Designing an antibody against dodecin

An arginine projects from a helix of dodecin, the flavin and coenzyme A sequestration protein, offering a positive charge and several hydrogen-bond donors to an antibody Fv. All structures and outcomes here come from a prediction model, and real binding may differ.

Target: MSDNVYKSVELTGSSETSQEDAVRKAIREASKSIAHMRWFQVTGVRGHIEDNEVAHWQVTVKIGFTLDEK

Starting Fv: VH: QVQLPESGPRLVKPSETLSLTCSVSGESVTNSGFDWTWIRQHPGKGLEWIGNIWNPEVIEYSPSLKTRLTISIDTSKNQFYLRLNSATAADTAVYYCARMLLNKAKKELDDDDRDVWGQGTTVTVSS VL: DIVMTQSPLSLPVTPGEPASISCRSSQSLLNIFGHNFLDWYLQKPGQSPQLLIYLASNRDSGVPDRFSGSGSGTYFTLKISRVEAEDVGVYYCMQSVQAPDTFGQGTKVEIK

In silico complex, binder last:
């Protein structure tokens, strides 16, 4: 049924504000070089703790894209 | 045809806020294929990147300006903005806004994909 | 911050002769996908900068073929095979592999 073959890359985004923002930054970076990104999968979440607070989020994502080399 | 005229006060007093508007015509500021960018050029000097905004609102700031700097977007007016608090004479420059293509590596670039710069506006910070 | 160093900073030329400008970065401009995020801009007198070359070696639309870019990693060259009077202005290299984006100091090309 699925006719698509996906290639994927793994990136870690970092954000002082949220996990969602960390993911957006990773997607933005990938978008500079990759067209046709279709999905992402969170593969890990880490955070830096400073003074008993979350200082920043680190979210690792796998980003899937189709091979569309015409 | 995409155009990005800059506007705002040409004279700003020290300690006041420098505020500029980039008015975008010919396409939407919500187009996530582009960075919406501010760059300045001090008198007789080279180019300095200030920051950019990418919809869905990922913002990057020059570290040297970050504590005083806000870049924002108004999708209903199709504009994006520069605010620089606590202006000093060192902020005197020509300010440019630009639309910069994010993915220049894609194989099918067309005329709508190119970088576009505004004409620049001179802002003087002086009493 | 990635420091971009251009050479020469001033380049007087005779029309019809070749010109060459180099740009060196303090760190590699290759991203993880193998693209060199190095662009060349020309700022003609009284004008906004205009893109000439993107990703080290690709000419922007409408840029004459006398302009060519080459290099990879940390060392890049812009060449003009035969300089024309309309080519005067200040040339900048810029990296966008890592924020903050940074420019070289500029190379002023002027007719001798």
């Amino acid at each position: 049924m699925s006719d698509n073959v996906y290639k994927s890359v793994e990136l870690t985004g970092s954000s002082e504000t949220s996990q969602e923002d960390a993911v957006r930054k990773a997607i933005r970076e990938a978008s500079k070089s990759i067209a046709h990104m279709r999905w992402f999968q969170v593969t890990g979440v880490r955070g830096h703790i400073e003074d008993n607070e979350v200082a920043h989020w680190q979210v690792t994502v796998k980003i899937g894209f189709t091979l569309d080399e015409k | 045809q995409v155009q990005l005229p800059e506007s705002g006060p040409r004279l700003v007093k020290p300690s006041e806020t420098l505020s500029l508007t980039c008015s975008v015509s010919g396409e939407s500021v919500t187009n996530s294929g582009f960075d919406w960018t501010w760059i300045r050029q001090h008198p007789g000097k080279g180019l300095e990147w200030i920051g950019n905004i990418w919809n869905p609102e990922v913002i990057e700031y020059s570290p040297s300006l970050k504590t005083r700097l806000t870049i924002s977007i108004d999708t209903s007016k199709n504009q994006f903005y520069l605010r620089l608090n606590s202006a000093t004479a060192a902020d005197t420059a020509v300010y440019y806004c630009a639309r910069m293509l994010l993915n220049k590596a894609k194989k099918e670039l067309d005329d709508d994909d190119r970088d576009v710069w505004g004409q620049g506006t001179t802002v003087t910070v002086s009493s | 911050d990635i420091v971009m160093t251009q050479s020469p900073l001033s380049l007087p030329v005779t029309p019809g002769e070749p010109a060459s400008i180099s740009c060196r970065s303090s760190q590699s401009l290759l991203n993880i996908f193998g693209h060199n995020f190095l662009d060349w801009y020309l700022q003609k007198p009284g004008q906004s900068p205009q893109l000439l070359i993107y990703l080290a070696s690709n000419r922007d639309s409408g840029v004459p073929d006398r302009f060519s870019g080459s290099g990879s990693g940390t060392y890049f060259t812009l060449k003009i095979s035969r300089v024309e009077a309309e080519d005067v202005g200040v040339y900048y290299c810029m990296q966008s592999v890592q924020a903050p984006d940074t420019f070289g100091q500029g190379t002023k090309v002027e007719i001798k």

Heavy- and light-chain residues carry the prefixes H: and L: and are numbered sequentially along each chain. Unprefixed residues, such as that arginine, R28, belong to the target. Each candidate is built on and compared with the template, the best design so far.

Problem: In CDR-H3, H:E108 has no stable contact, while L:N31 in CDR-L1 hydrogen-bonds to S33. Say whether H:E108W/L:N31Q raises predicted binding.

Solution: It doesn't; it lowers it sharply, and no reliable pose emerges. The longer glutamine may overshoot S33, or the tryptophan may disturb its loop.

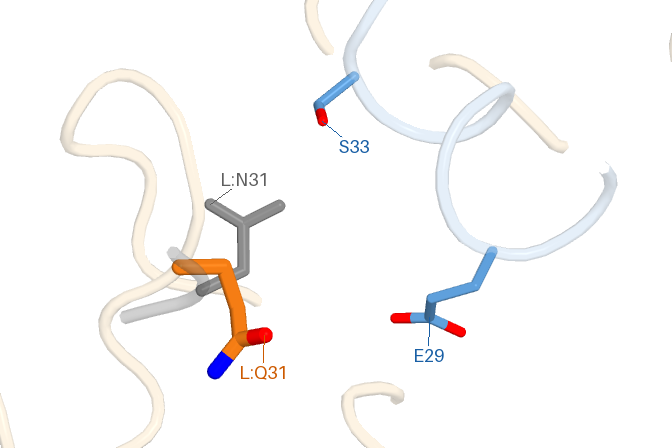
L:N31Q near E29 and S33, with the old side chain gray, the new one orange and target residues blue. Dashes in these pictures mark polar contacts in a single prediction; the text goes by what most predictions agree on, which may be fewer bonds.

Problem: H:D35 in CDR-H1 forms a salt bridge with R28, H:E108 has no lasting partner, and L:F33 in CDR-L1 rests against V9, S33 and I34. Might H:D35S/H:E108I/L:F33Y be expected to bind more poorly?

Solution: Yes, much poorer binding is expected, with no dependable pose. Serine cannot pair charges with R28, and tyrosine brings a hydroxyl to a largely nonpolar patch; either could hurt.

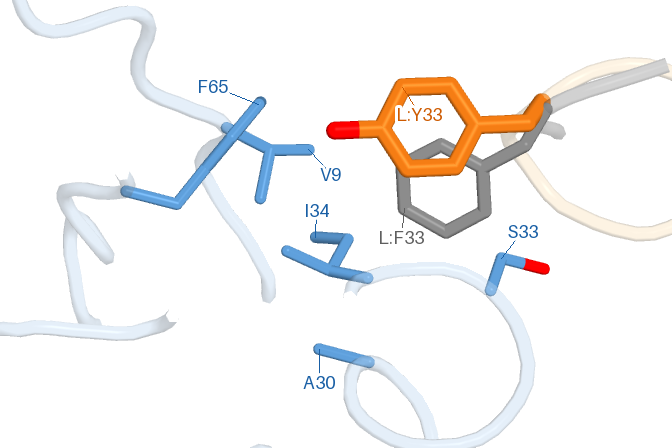
L:F33Y beside V9, A30, S33, I34 and F65.

Problem: How is the computed favourability of binding affected by H:D35Y/L:F33M, which replaces the same R28 partner and the same ring?

Solution: It goes down steeply, and the pose is uncertain. Losing both a negative charge and a rigid aromatic face is a plausible cause.

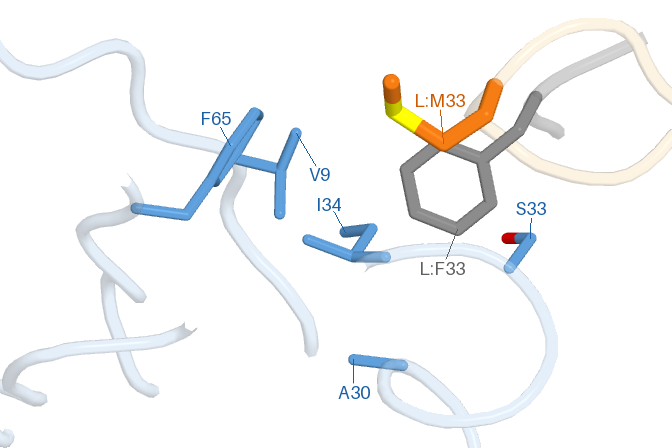
L:F33M beside V9, A30, S33, I34 and F65.

Problem: H:E60 in CDR-H2 also forms a salt bridge with R28, while H:L102 in CDR-H3 and L:F37 in CDR-L1 lie against K32. Say whether H:E60F/H:L102D/L:F37M raises predicted binding.

Solution: It doesn't; binding falls far, and the model cannot place the Fv with confidence. Aspartate might seem to suit a lysine, but the old residues probably cover its hydrocarbon stem. No single substitution can be blamed.

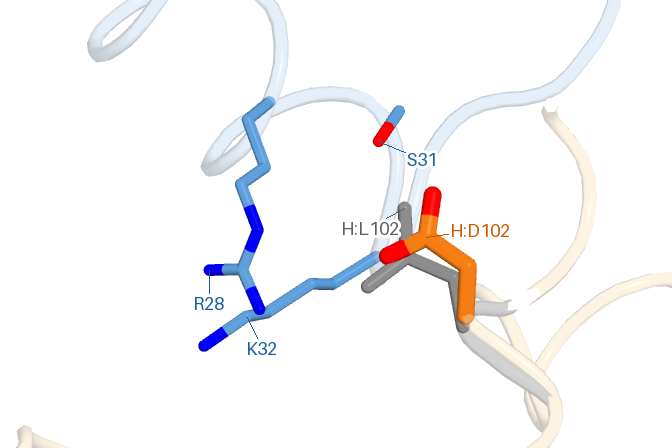
H:L102D near R28, S31 and K32, with the variant laid onto the template's pose.

Problem: Might H:D35Y/L:N31R, which changes the partners of R28 and S33 respectively, be expected to bind more poorly?

Solution: Yes, far poorer binding is expected, without a trustworthy pose. Removing an acid and adding a base probably suits this positively charged helix badly.

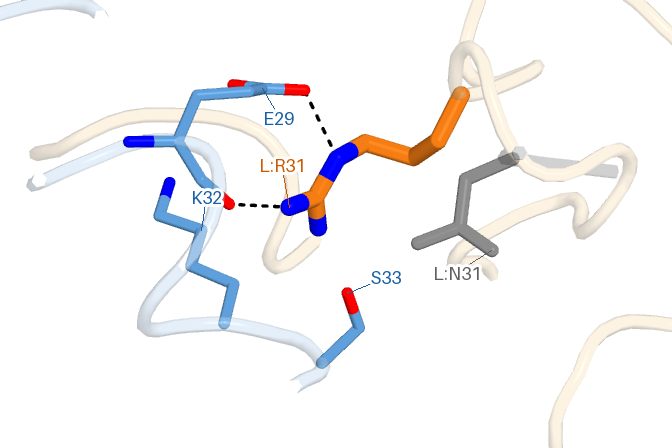
L:N31R near E29, K32 and S33.

Problem: In CDR-H2, H:E57 makes no stable contact and H:E60 pairs with R28. How is the computed favourability of binding affected by H:E57T/H:E60Q?

Solution: It goes up, and this candidate becomes the template. H:T57 hydrogen-bonds to R24, and H:Q60 to R28. Neutral polar groups seem sufficient here, perhaps because H:D35 still supplies a countercharge.

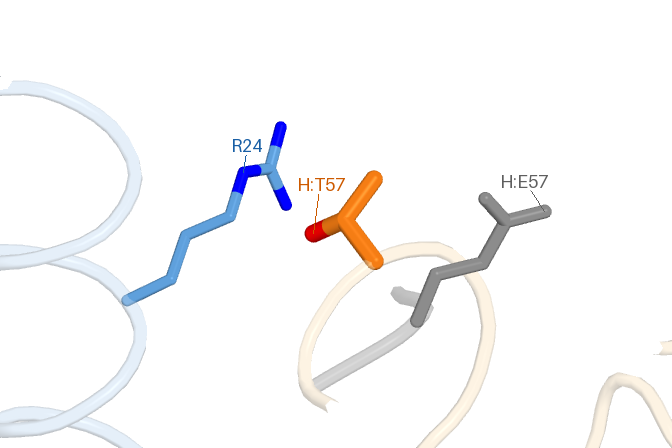
H:E57T beside R24.

Problem: H:D35 pairs with R28, while L:A99 and L:D101 in CDR-L3 have no steady partners. Say whether H:D35E/L:A99D/L:D101Y raises predicted binding.

Solution: It does, and all three substitutions are kept. H:E35 and L:D99 both form salt bridges with R28, and L:Y101 hydrogen-bonds to R28 and K32. H:Q60 trades its hydrogen bond for packing against R28, while H:W54 gains contact with I27 and H:V58 with K25. Surrounding the arginine from both chains probably helps, though the credit cannot be divided.

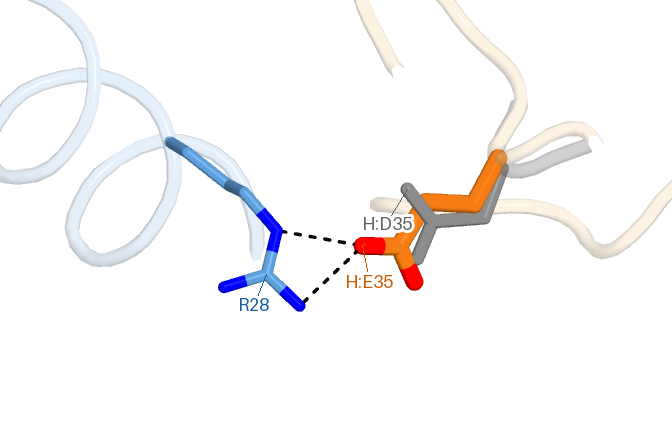
H:D35E beside R28.

Problem: H:P56 in CDR-H2 has no stable contact, and L:H35 in CDR-L1 hydrogen-bonds to S33. Might H:P56T/L:H35Y be expected to bind more poorly?

Solution: No; it should bind better, and it becomes the template. L:Y35 lies against S33 without the hydrogen bond, and H:T56 still has no partner. H:I59 gains a backbone hydrogen bond to K25, while H:N103 lets go of S31. Removing proline may let CDR-H2 settle, but the contacts do not clearly explain the gain.

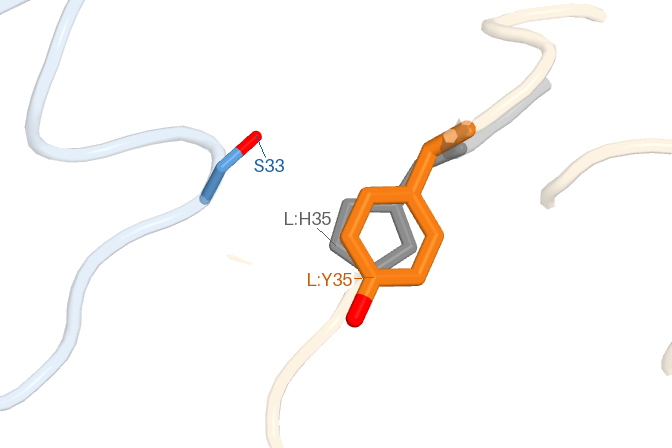
L:H35Y beside S33.

Problem: H:N103 in CDR-H3 touches K32 and S33, and L:F37 touches K32. How is the computed favourability of binding affected by H:N103I/L:F37L?

Solution: It goes down, so the template stays. H:I103 meets S31 and A35 instead, and L:L37 stays against K32. The hydrogen bonds from L:Y101 to K32 and H:I59 to K25 disappear. A looser hold on K32 may outweigh new contacts made by H:A105 and H:K107.

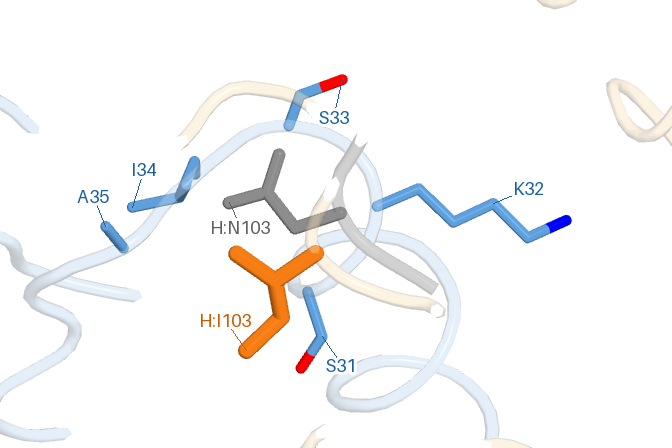
H:N103I near S31, K32, S33, I34 and A35.

Problem: H:L102 lies against S31 and K32, L:Y35 against S33, and L:F37 against K32. Say whether H:L102Y/L:Y35Q/L:F37L raises predicted binding.

Solution: It doesn't; it lowers it greatly, leaving no credible pose. L:F37L retains a pose in the previous candidate, which casts suspicion on crowding by H:Y102 or the loss of the L:Y35 ring.

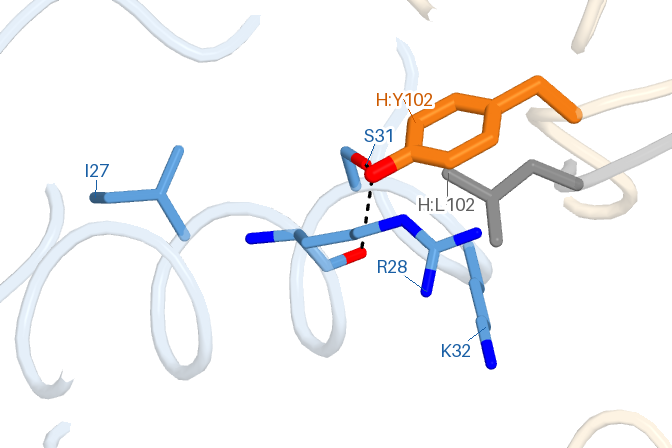
H:L102Y near I27, R28, S31 and K32.

Problem: L:N31 hydrogen-bonds to S33, and L:Y101 to R28 and K32. Might L:N31Q/L:Y101Q be expected to bind more poorly?

Solution: Yes, poorer binding is expected. L:Q31 finds no stable partner, L:Q101 only grazes R28, and L:F33 slips off V9 and S33. Glutamine can form hydrogen bonds, but apparently has the wrong reach or shape at both positions.

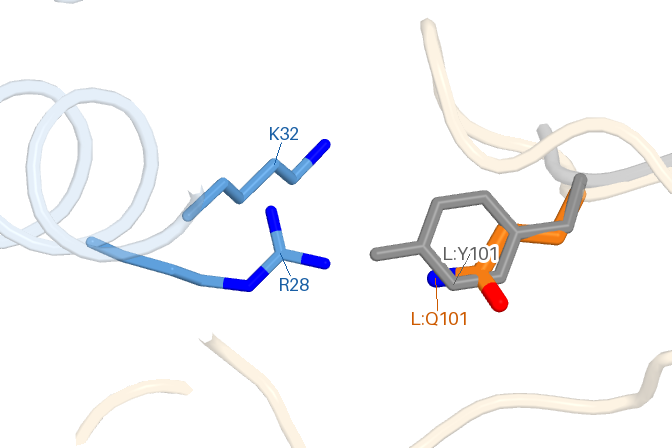
L:Y101Q near R28 and K32.

Problem: H:E35 forms a salt bridge with R28, and H:T57 a hydrogen bond with R24. How is the computed favourability of binding affected by H:E35S/H:T57I?

Solution: It drops heavily. H:S35 has no lasting contact, and H:I57 touches R24 but lacks a hydroxyl to bond with it. H:W54, H:I59 and H:Q60 lose contacts too. Every candidate lacking an acid at H:35 fares badly, which points to that charge, although it is never changed alone.

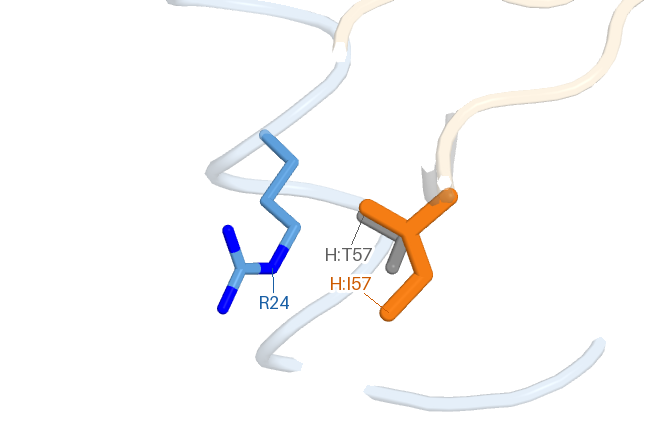
H:T57I beside R24.

Problem: H:N52 in CDR-H2 brushes R28, and H:N103 touches K32 and S33. Say whether H:N52S/H:N103R raises predicted binding.

Solution: It doesn't; binding is about flat, and the template stays. H:S52 remains marginal, while H:R103 spreads along the target from S31 to A35. The H:I59 bond to K25 and the H:K107 contact with K70 are lost, possibly offsetting the broader coverage.

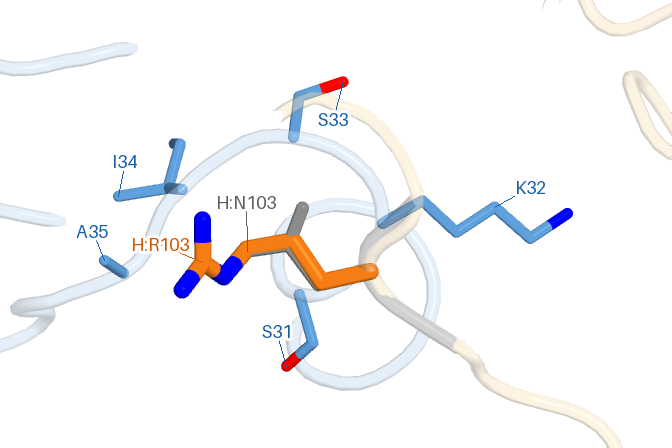
H:N103R along S31, K32, S33, I34 and A35.

Problem: H:T57 hydrogen-bonds to R24, and L:I32 in CDR-L1 touches V9. Might H:T57N/L:I32M be expected to bind more poorly?

Solution: No; binding should be similar, and neither substitution is kept. L:M32 preserves the nonpolar contact with V9, while H:N57 only skims D21 and R24. The threonine's hydrogen bond therefore seems dispensable, at least with another small polar residue in its place.

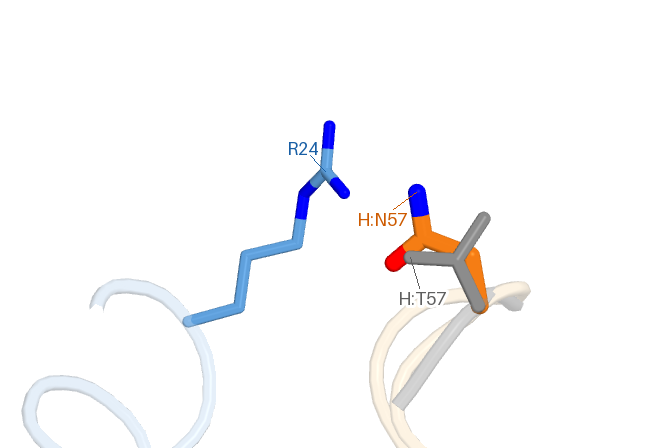
H:T57N beside R24.

Problem: H:W54 in CDR-H2 covers I27 and R28, and H:T57 bonds to R24. How is the computed favourability of binding affected by H:W54L/H:T57Y?

Solution: It goes down a long way. H:L54 reaches R28 but not I27, H:Y57 leans on R24, and H:V58 and H:I59 lose K25. Leucine probably cannot replace a broad indole against an arginine, and the bulky tyrosine may also displace the loop.

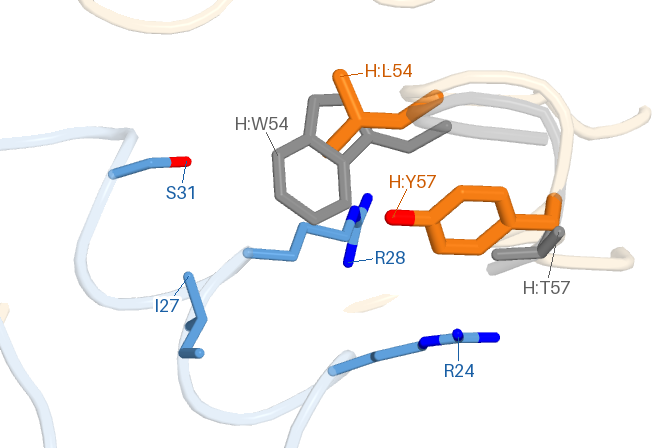
H:W54L and H:T57Y near R24, I27, R28 and S31.

Problem: H:W54 covers I27 and R28, H:L102 touches S31 and K32, and L:F33 meets V9, S33, I34 and F65. Say whether H:W54T/H:L102I/L:F33Y raises predicted binding.

Solution: It doesn't; it lowers it markedly. H:T54 scarcely reaches R28, and L:Y33 loses S33 and F65, while H:I102 keeps the leucine's contacts. The two aromatic replacements are thus the likelier causes.

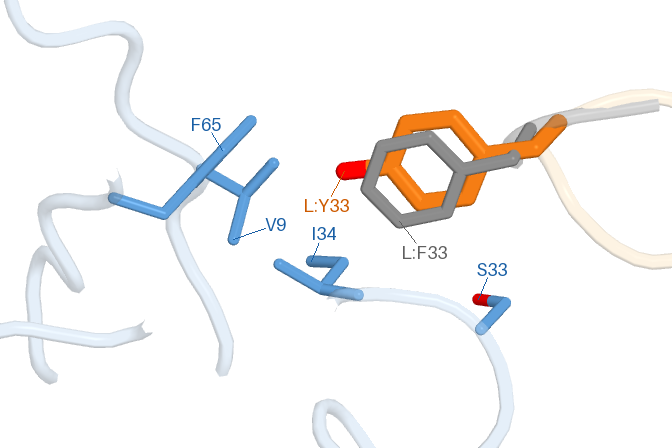
L:F33Y beside V9, S33, I34 and F65.

The best design carries H:D35E/H:P56T/H:E57T/H:E60Q/L:H35Y/L:A99D/L:D101Y. It has a confidently modelled interface and is predicted to bind far better than the starting Fv.

Final Fv: VH: QVQLPESGPRLVKPSETLSLTCSVSGESVTNSGFEWTWIRQHPGKGLEWIGNIWNTTVIQYSPSLKTRLTISIDTSKNQFYLRLNSATAADTAVYYCARMLLNKAKKELDDDDRDVWGQGTTVTVSS VL: DIVMTQSPLSLPVTPGEPASISCRSSQSLLNIFGYNFLDWYLQKPGQSPQLLIYLASNRDSGVPDRFSGSGSGTYFTLKISRVEAEDVGVYYCMQSVQDPYTFGQGTKVEIK

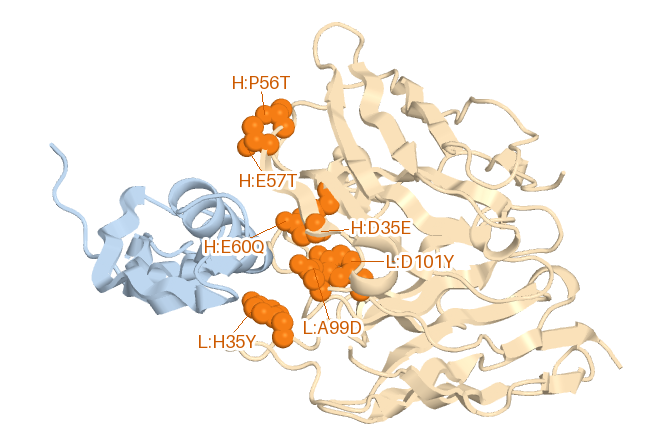
The whole final complex, with the target pale blue, the binder pale orange and side chains that differ from the start as orange spheres.

The predictions favour a binder built around R28, with acids at H:35 and L:99, tryptophan at H:54 spanning to I27, and tyrosine at L:101 bridging to K32. Glutamine serves at H:60, and a small polar residue suits H:57 beside R24.

Further along the helix, they favour an aliphatic side chain at H:102 and phenylalanine at L:37 against K32, with asparagine at L:31 and tyrosine at L:35 against S33. The nonpolar patch of V9, I34 and F65 is best served by phenylalanine at L:33, while L:32 accepts isoleucine or methionine.

The changes to avoid, each inferred from combined substitutions, are removing the H:35 charge, shrinking H:W54, lengthening L:N31, replacing L:F33, and placing an acid or a large ring at H:102.